# Design review: a nanobody against a Bacillales short chain dehydrogenase

The target is a short chain dehydrogenase from Bacillales.

Target sequence: MDKSIHFEMVEIRPFMMGRDVVFLVTGGTAHIGASATAYVTNDQDVQVEVLALPGHREGPLAAELAETACRTLGRTVAVLAGIHLDQPSRQDIETVVAEAKRKMSQMLDQWNNGQK

Starting nanobody (VHH), numbered sequentially along the chain: QVQLVESGGGLVQAGGSLRLSCAASGYTGSIAMIGWFRQAPGKEREGVAAMLVSSGNTLYADSVKGRFTISRDKGKNTVYLQMDSLKPEDTATYYCAARESPNGSGRFDHWGQGTQVTVSS

Predicted starting complex, target first:
Amino acid sequence: MDKSIHFEMVEIRPFMMGRDVVFLVTGGTAHIGASATAYVTNDQDVQVEVLALPGHREGPLAAELAETACRTLGRTVAVLAGIHLDQPSRQDIETVVAEAKRKMSQMLDQWNNGQK
Amino acid sequence: QVQLVESGGGLVQAGGSLRLSCAASGYTGSIAMIGWFRQAPGKEREGVAAMLVSSGNTLYADSVKGRFTISRDKGKNTVYLQMDSLKPEDTATYYCAARESPNGSGRFDHWGQGTQVTVSS
Repeated sequence: MDKSIHFEMVEIRPFMMGRDVVFLVTGGTAHIGASATAYVTNDQDVQVEVLALPGHREGPLAAELAETACRTLGRTVAVLAGIHLDQPSRQDIETVVAEAKRKMSQMLDQWNNGQK
Repeated sequence: QVQLVESGGGLVQAGGSLRLSCAASGYTGSIAMIGWFRQAPGKEREGVAAMLVSSGNTLYADSVKGRFTISRDKGKNTVYLQMDSLKPEDTATYYCAARESPNGSGRFDHWGQGTQVTVSS
């Protein structure tokens, strides 16, 4: 990520667990709002299990990020998401979600390319 | 076309304060974020503070949290950076910048000319 032209609202940090990976997805006054785990089944489908804490809306985002990473990497992926903004507008939420998706896609591209 | 003009830079002693202003003109309806970057001599430009235009939510780099405050004048297209407890390492050219929505890259694509802040020991 080129910090000379970006100021990121969302941070994604990978942590390896063997071949598998955990992503911490944080923004604003971060605390855990949802988790999702995606894994490849014997039928080569991807399954996603989501836990969203009461009052938190990060569930769909966590699920989508986990599914995307699992399909791209072919590995079990867990996502822990905590993005908290004070009284966000609908546009703020859409902006944050779009940024999180963009950052995951960029990380996965760099992962496959060996971070050239 | 969005145009951004910074003002308020200058020379200040360590521990002092400055307030930078960024006047936005032209088209601002699509701007999702506006904020401040800085570039010190020999270093890469880095983000300092930003505001989500729709709600007014603010974001800060760790190095300036608690010392700098981004704000705006309600009813005007002016954004401020209040810089308190300034340190010599805050010496840099400060740029106002804006990011549109939608934006496929997430880049800040609108930039001011920059204003110099020099903090002396």

Every structure and every effect on binding described here comes from computation, not from experiment.

## 1. F108Y

F108Y, in the binder's CDR3, pushes predicted binding sharply upward from the starting design. Phe108 lies against target Ile5, His6 and Phe7, with a backbone-to-backbone hydrogen bond to Ile5. Tyr108 concentrates on Phe7, touching it and hydrogen bonding to its backbone. The gain plausibly comes from keeping an aromatic ring while adding a hydroxyl that can pair with the loop's main chain.

Contacts also shift elsewhere. Binder Ser55 adds a backbone hydrogen bond to target Asp92, and target Glu8 gains a contact with binder Leu59 and a salt bridge with Arg99. In the framework, Phe37 loses target His6 and Arg45 loses target Ser4. This variant becomes the parent.

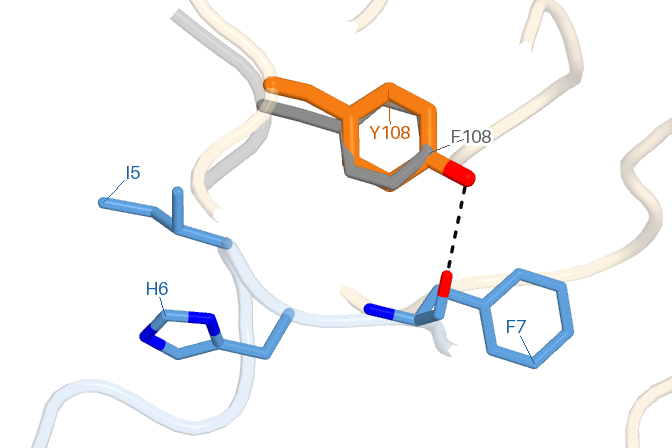
F108Y, with the old side chain in gray, the new one in orange, and target Ile5, His6 and Phe7 in blue. Dashes in these pictures mark polar contacts in a single prediction; the text counts only contacts that most of the models share.

## 2. G106R

Set against the parent, the G106R variant is predicted to bind more weakly. Gly106, in CDR3, hydrogen bonds through its backbone to target His6. Arg106 loses that bond, and neighboring Ser105 loses its own backbone bond to His6. Arginine could in principle pair with target Glu8, but it only grazes it. A side chain here may disturb a loop shape that glycine allows. The parent stays.

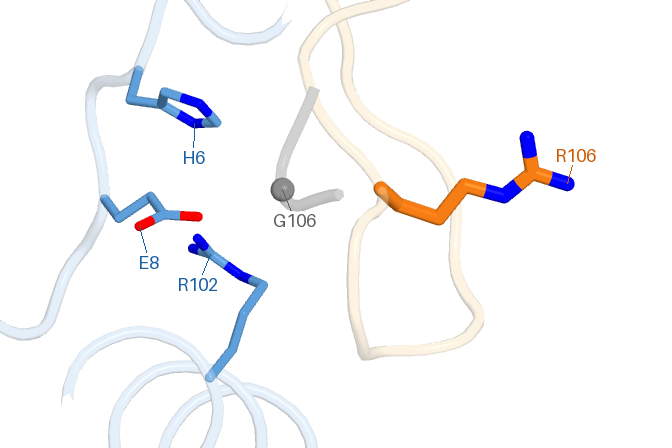
G106R, shown with target His6, Glu8 and Arg102.

## 3. G106Y

For G106Y, modelled binding deteriorates relative to the parent. Tyr106 finds a partner in target Arg102, and binder Pro102 comes into contact with target Thr95. Yet the backbone bonds from binder positions 105 and 106 to target His6 disappear again. Two quite different side chains produce the same loss, which suggests that the backbone geometry is worth more than the added surface. Gly106 is kept.

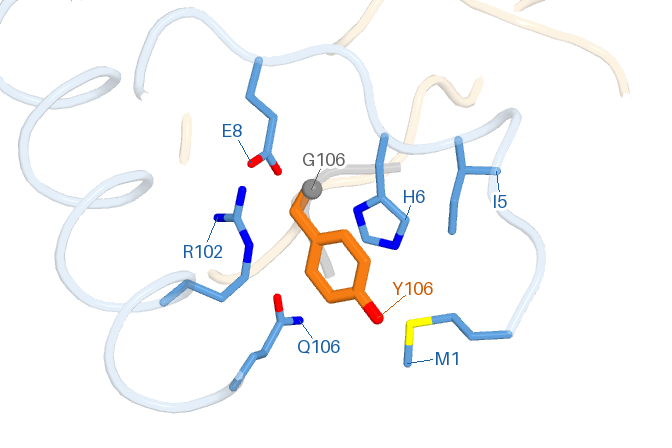
G106Y among target residues including Ile5, His6, Glu8 and Arg102.

## 4. L52I

L52I drives predicted binding far downward. In the parent, Leu52 of CDR2 nestles against target Met9, Leu85 and Asp92, a largely hydrophobic patch. The variant cannot be placed reliably on the target, so there are no new contacts to compare. Isoleucine is the same size as leucine but branches closer to the backbone, and the likely lesson is that this patch selects for shape as well as hydrophobicity. Leu52 stays.

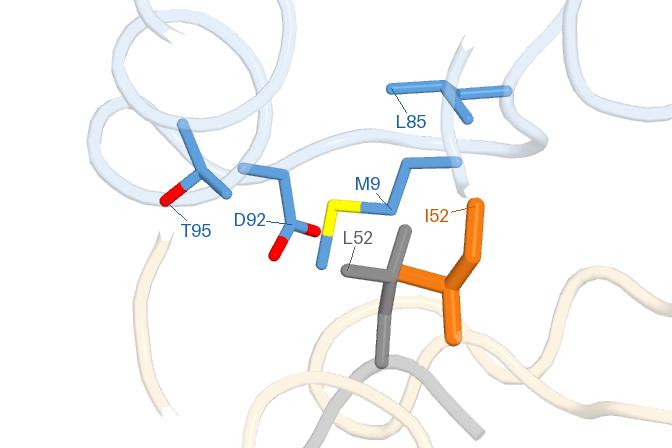
L52I beside target Met9, Leu85, Asp92 and Thr95.

## 5. S54Y

Between the S54Y variant and the parent, the variant is the weaker predicted binder. Ser54, in CDR2, hydrogen bonds to target Ser89. Tyr54 trades this for contact with target Gln91 and a backbone hydrogen bond to Asp92. Farther away, binder Met33 loses target Met9, and binder Ser105 loses its bond to target His6. Making room for the ring may shift the binder enough to loosen these other sites. The mutation is dropped.

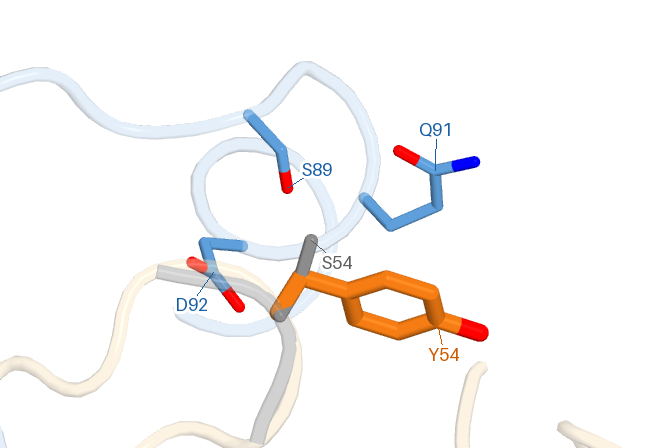
S54Y with target Ser89, Gln91 and Asp92.

## 6. S55Y

With S55Y, computed binding deteriorates severely relative to the parent. Ser55 of CDR2 hydrogen bonds to target Asp92 through both its backbone and its side chain. The variant yields no trustworthy model of the complex. A short hydroxyl side chain suits a nearby carboxylate, whereas tyrosine carries its hydroxyl much farther out, on a ring that probably does not fit here. Ser55 is retained.

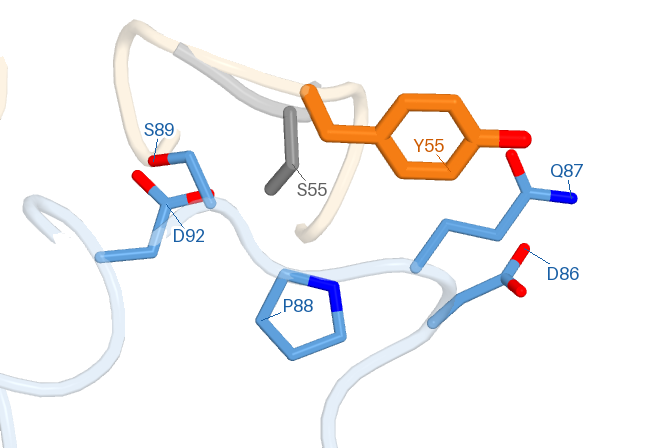
S55Y next to target Asp86, Gln87, Pro88, Ser89 and Asp92.

## 7. R99N

R99N sends predicted binding steeply downward. The parent's Arg99, in CDR3, forms salt bridges with target Glu8 and Glu99 and also rests against Glu99. The variant's position on the target is too uncertain to interpret. Asparagine is neutral and much shorter, so the loss presumably reflects the missing charge, the missing reach, or both. The parent is unchanged.

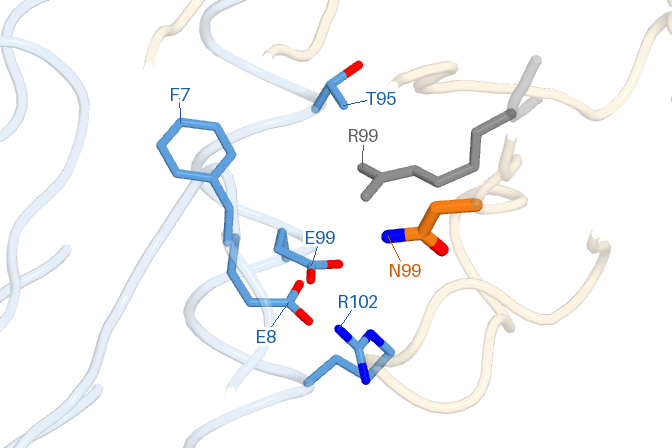
R99N with target Phe7, Glu8, Thr95, Glu99 and Arg102.

## 8. L59V

Compared with the parent, the L59V variant is predicted to bind much more tightly. Leu59, in CDR2, touches target Phe7, Glu8 and Met9. The smaller Val59 keeps the hydrophobic partners, Phe7 and Met9, and lets go of Glu8.

The framework also re-engages. Binder Phe37 regains target His6, and binder Arg45 hydrogen bonds to the backbone of target Ser4, including a main-chain pairing. A reasonable inference is that trimming position 59 lets the target's N-terminal segment settle closer to the framework. L59V is carried forward, and the parent is now F108Y/L59V.

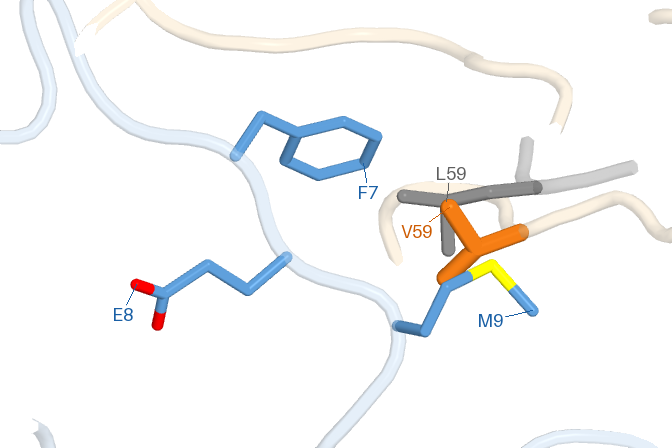
L59V alongside target Phe7, Glu8 and Met9.

## 9. N57S

For N57S, modelled binding falls far below that of the new parent. Asn57, in CDR2, sits against target Leu85 and Asp86 and hydrogen bonds to the Asp86 backbone. Ser57 makes only glancing contact with these residues and Met9. Binder Arg45 also loses its main-chain pairing with target Ser4, and binder Ser105 its backbone bonds to target His6 and Arg102. Serine is still polar, but it appears too short to span the gap that the amide bridges. Asn57 stays.

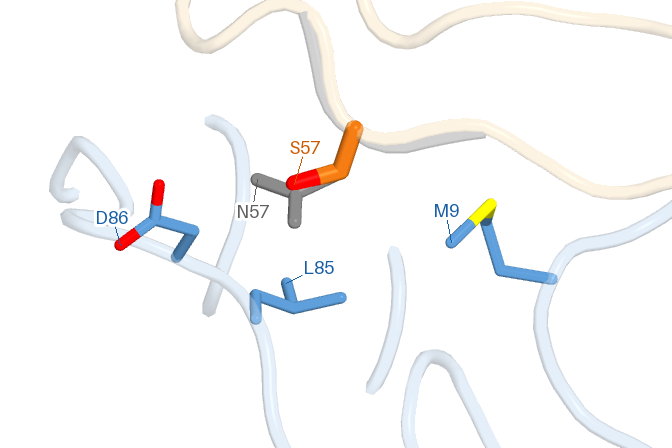
N57S with target Met9, Leu85 and Asp86.

## 10. Y108Q

Y108Q pushes expected binding a long way down. In the current parent, Tyr108 lies along target Ile5, His6 and Phe7, pairs its main chain with that of Ile5, and hydrogen bonds to the Phe7 backbone. No dependable binding arrangement emerges for the variant. Glutamine can form hydrogen bonds but has no broad, rigid ring, so polarity alone seems insufficient here. Tyr108 is kept.

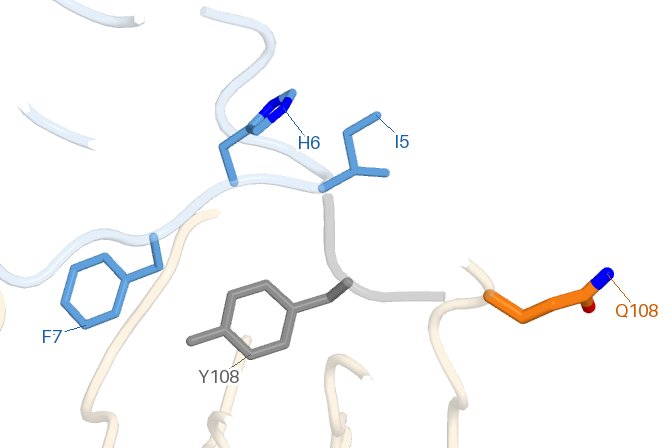
Y108Q laid onto the parent's pose, with target Ile5, His6 and Phe7.

## 11. S54R

Against the parent, the S54R variant binds more weakly in the prediction. Arg54 reaches along target Ser89 and Gln91 and hydrogen bonds to Gln91, but the serine's hydrogen bond to Ser89 is gone. Binder Arg45 also loses a hydrogen bond to the backbone of target Ser4. As with tyrosine, a large residue gains Gln91 while giving up the Ser89 bond and a distant contact, which suggests that a small side chain fits better. The parent stands.

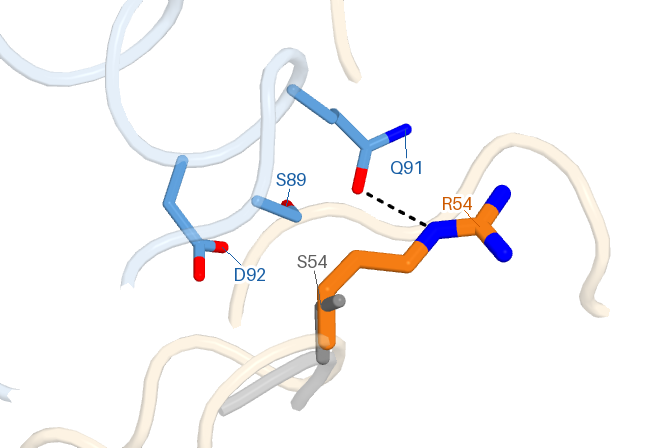
S54R near target Ser89, Gln91 and Asp92.

## 12. M33R

With M33R, predicted binding deteriorates greatly relative to the parent. Met33, in CDR1, makes a hydrophobic contact with target Met9. Target Glu8 and Glu99 might look like partners for an arginine, but the variant has no reliable docked structure to show such a pairing. Putting a charge against a nonpolar contact is a plausible cause of the loss. Met33 is retained.

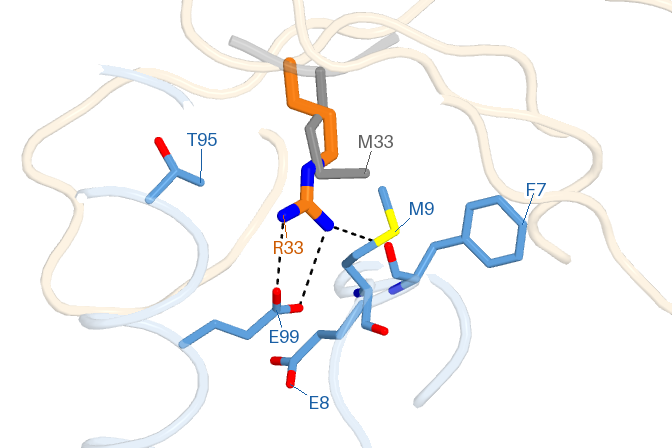
M33R with target Phe7, Glu8, Met9, Thr95 and Glu99.

## 13. S105Y

S105Y moves computed binding downward. Ser105, in CDR3, uses its backbone to hydrogen bond with target His6 and Arg102. Tyr105 keeps the Arg102 bond and leans on target Ala98 and Arg102, and a close approach of like charges between binder Arg99 and target Arg102 disappears. These changes look helpful, but the His6 bond is lost. As at position 106, that loss may outweigh the added contact. The mutation is not carried forward.

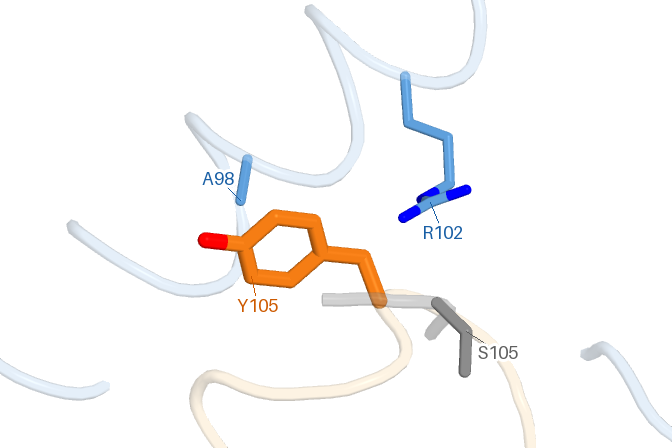
S105Y beside target Ala98 and Arg102.

## 14. S55H

Next to the parent, the S55H variant is predicted to bind far more weakly. His55 gives up the serine's hydrogen bond to target Asp92, instead touching Gln87 and Ser89 and bonding to the Gln87 backbone. Binder Ser54 picks up a bond to Asp92. In the framework, Arg45 loses its main-chain pairing with target Ser4, while Glu44 no longer sits near the like-charged target Asp2.

These mixed changes do not fully explain so large a drop. Taken with S55Y, the result suggests that position 55 needs a small residue bonding directly to Asp92. Ser55 stays.

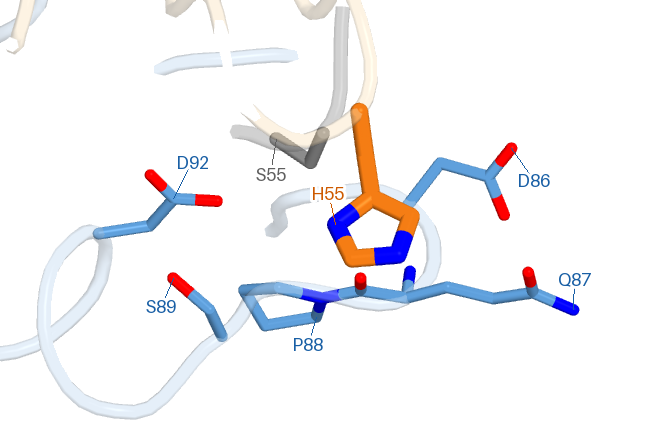
S55H with target Asp86, Gln87, Pro88, Ser89 and Asp92.

## 15. Y108R

For Y108R, modelled binding is much poorer than the parent's. The variant cannot be positioned with any certainty, so its contacts are unknown. Arginine offers length and hydrogen bond donors, but a flexible, charged chain is probably a poor substitute for a ring lying along target Ile5, His6 and Phe7. The parent keeps Tyr108.

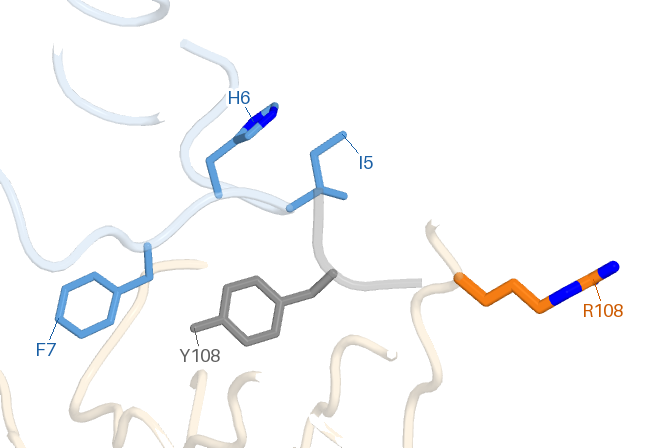
Y108R superimposed on the parent's pose, with target Ile5, His6 and Phe7.

## 16. Y108T

Y108T pulls predicted binding sharply down. Again, no credible bound structure results. Threonine keeps a hydroxyl, but is likely too short to cover target Ile5, His6 and Phe7 or to reach the Phe7 backbone as tyrosine does. Every nonaromatic replacement tried here fares badly, pointing to a need for the ring. The parent is retained.

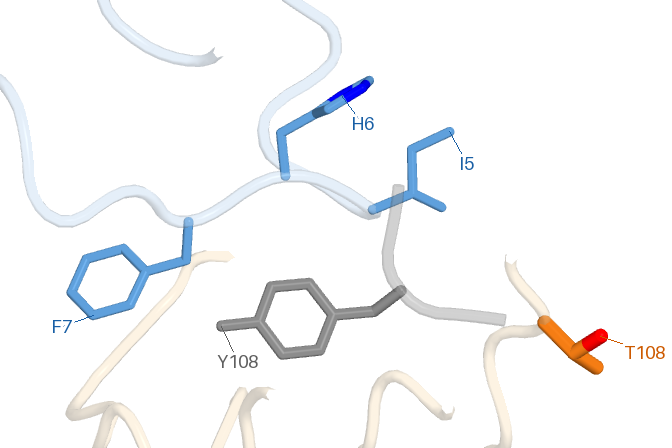
Y108T overlaid on the parent's pose, with target Ile5, His6 and Phe7.

## The best design and what the target favors

The best design is F108Y/L59V. It is predicted to bind far better than the starting nanobody, and its interface is modelled with confidence.

Final sequence: QVQLVESGGGLVQAGGSLRLSCAASGYTGSIAMIGWFRQAPGKEREGVAAMLVSSGNTVYADSVKGRFTISRDKGKNTVYLQMDSLKPEDTATYYCAARESPNGSGRYDHWGQGTQVTVSS

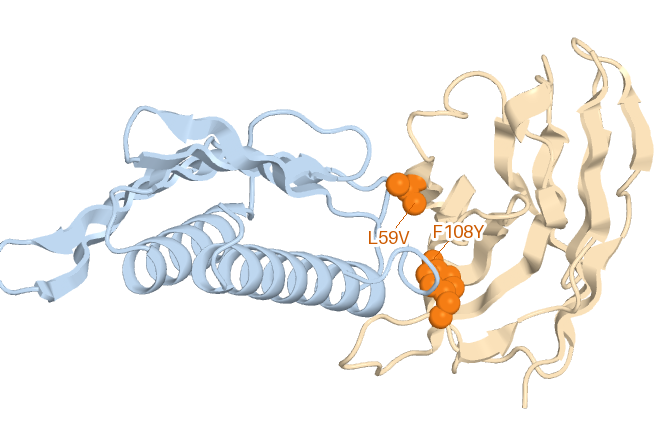
The whole final complex, with the target in pale blue, the binder in pale orange and the F108Y/L59V side chains as orange spheres.

The predictions favor a binder that holds the target's N-terminal loop, from Ser4 to Met9, through hydrophobic contact and backbone hydrogen bonds. At binder position 108, tyrosine does best, apparently because it supplies both a ring and a hydroxyl. At position 59, compact valine is preferred to leucine against target Phe7 and Met9, and at position 33, nonpolar methionine is preferred to arginine. Framework residues Phe37, Arg45 and Trp111 also line this loop, though no mutation tests them.

Around target Leu85 to Asp92, the predictions favor a closely fitted CDR2. That means leucine at 52 for the hydrophobic patch, small hydroxyl side chains at 54 and 55 for target Ser89 and Asp92, and asparagine at 57 to reach the Asp86 backbone. In CDR3, they favor a long, positive side chain at 99 facing target Glu99, along with Ser105 and Gly106, which seem to keep the binder's backbone within reach of target His6.

The predictions argue against bulky residues at binder positions 54, 55, 105 and 106, against removing the ring at 108 or the arginine at 99, and against trading existing hydrogen bonds for extra surface. Conservative swaps each need their own check, since L52I, N57S and L59V are all small chemical changes with large predicted effects, and only L59V helps.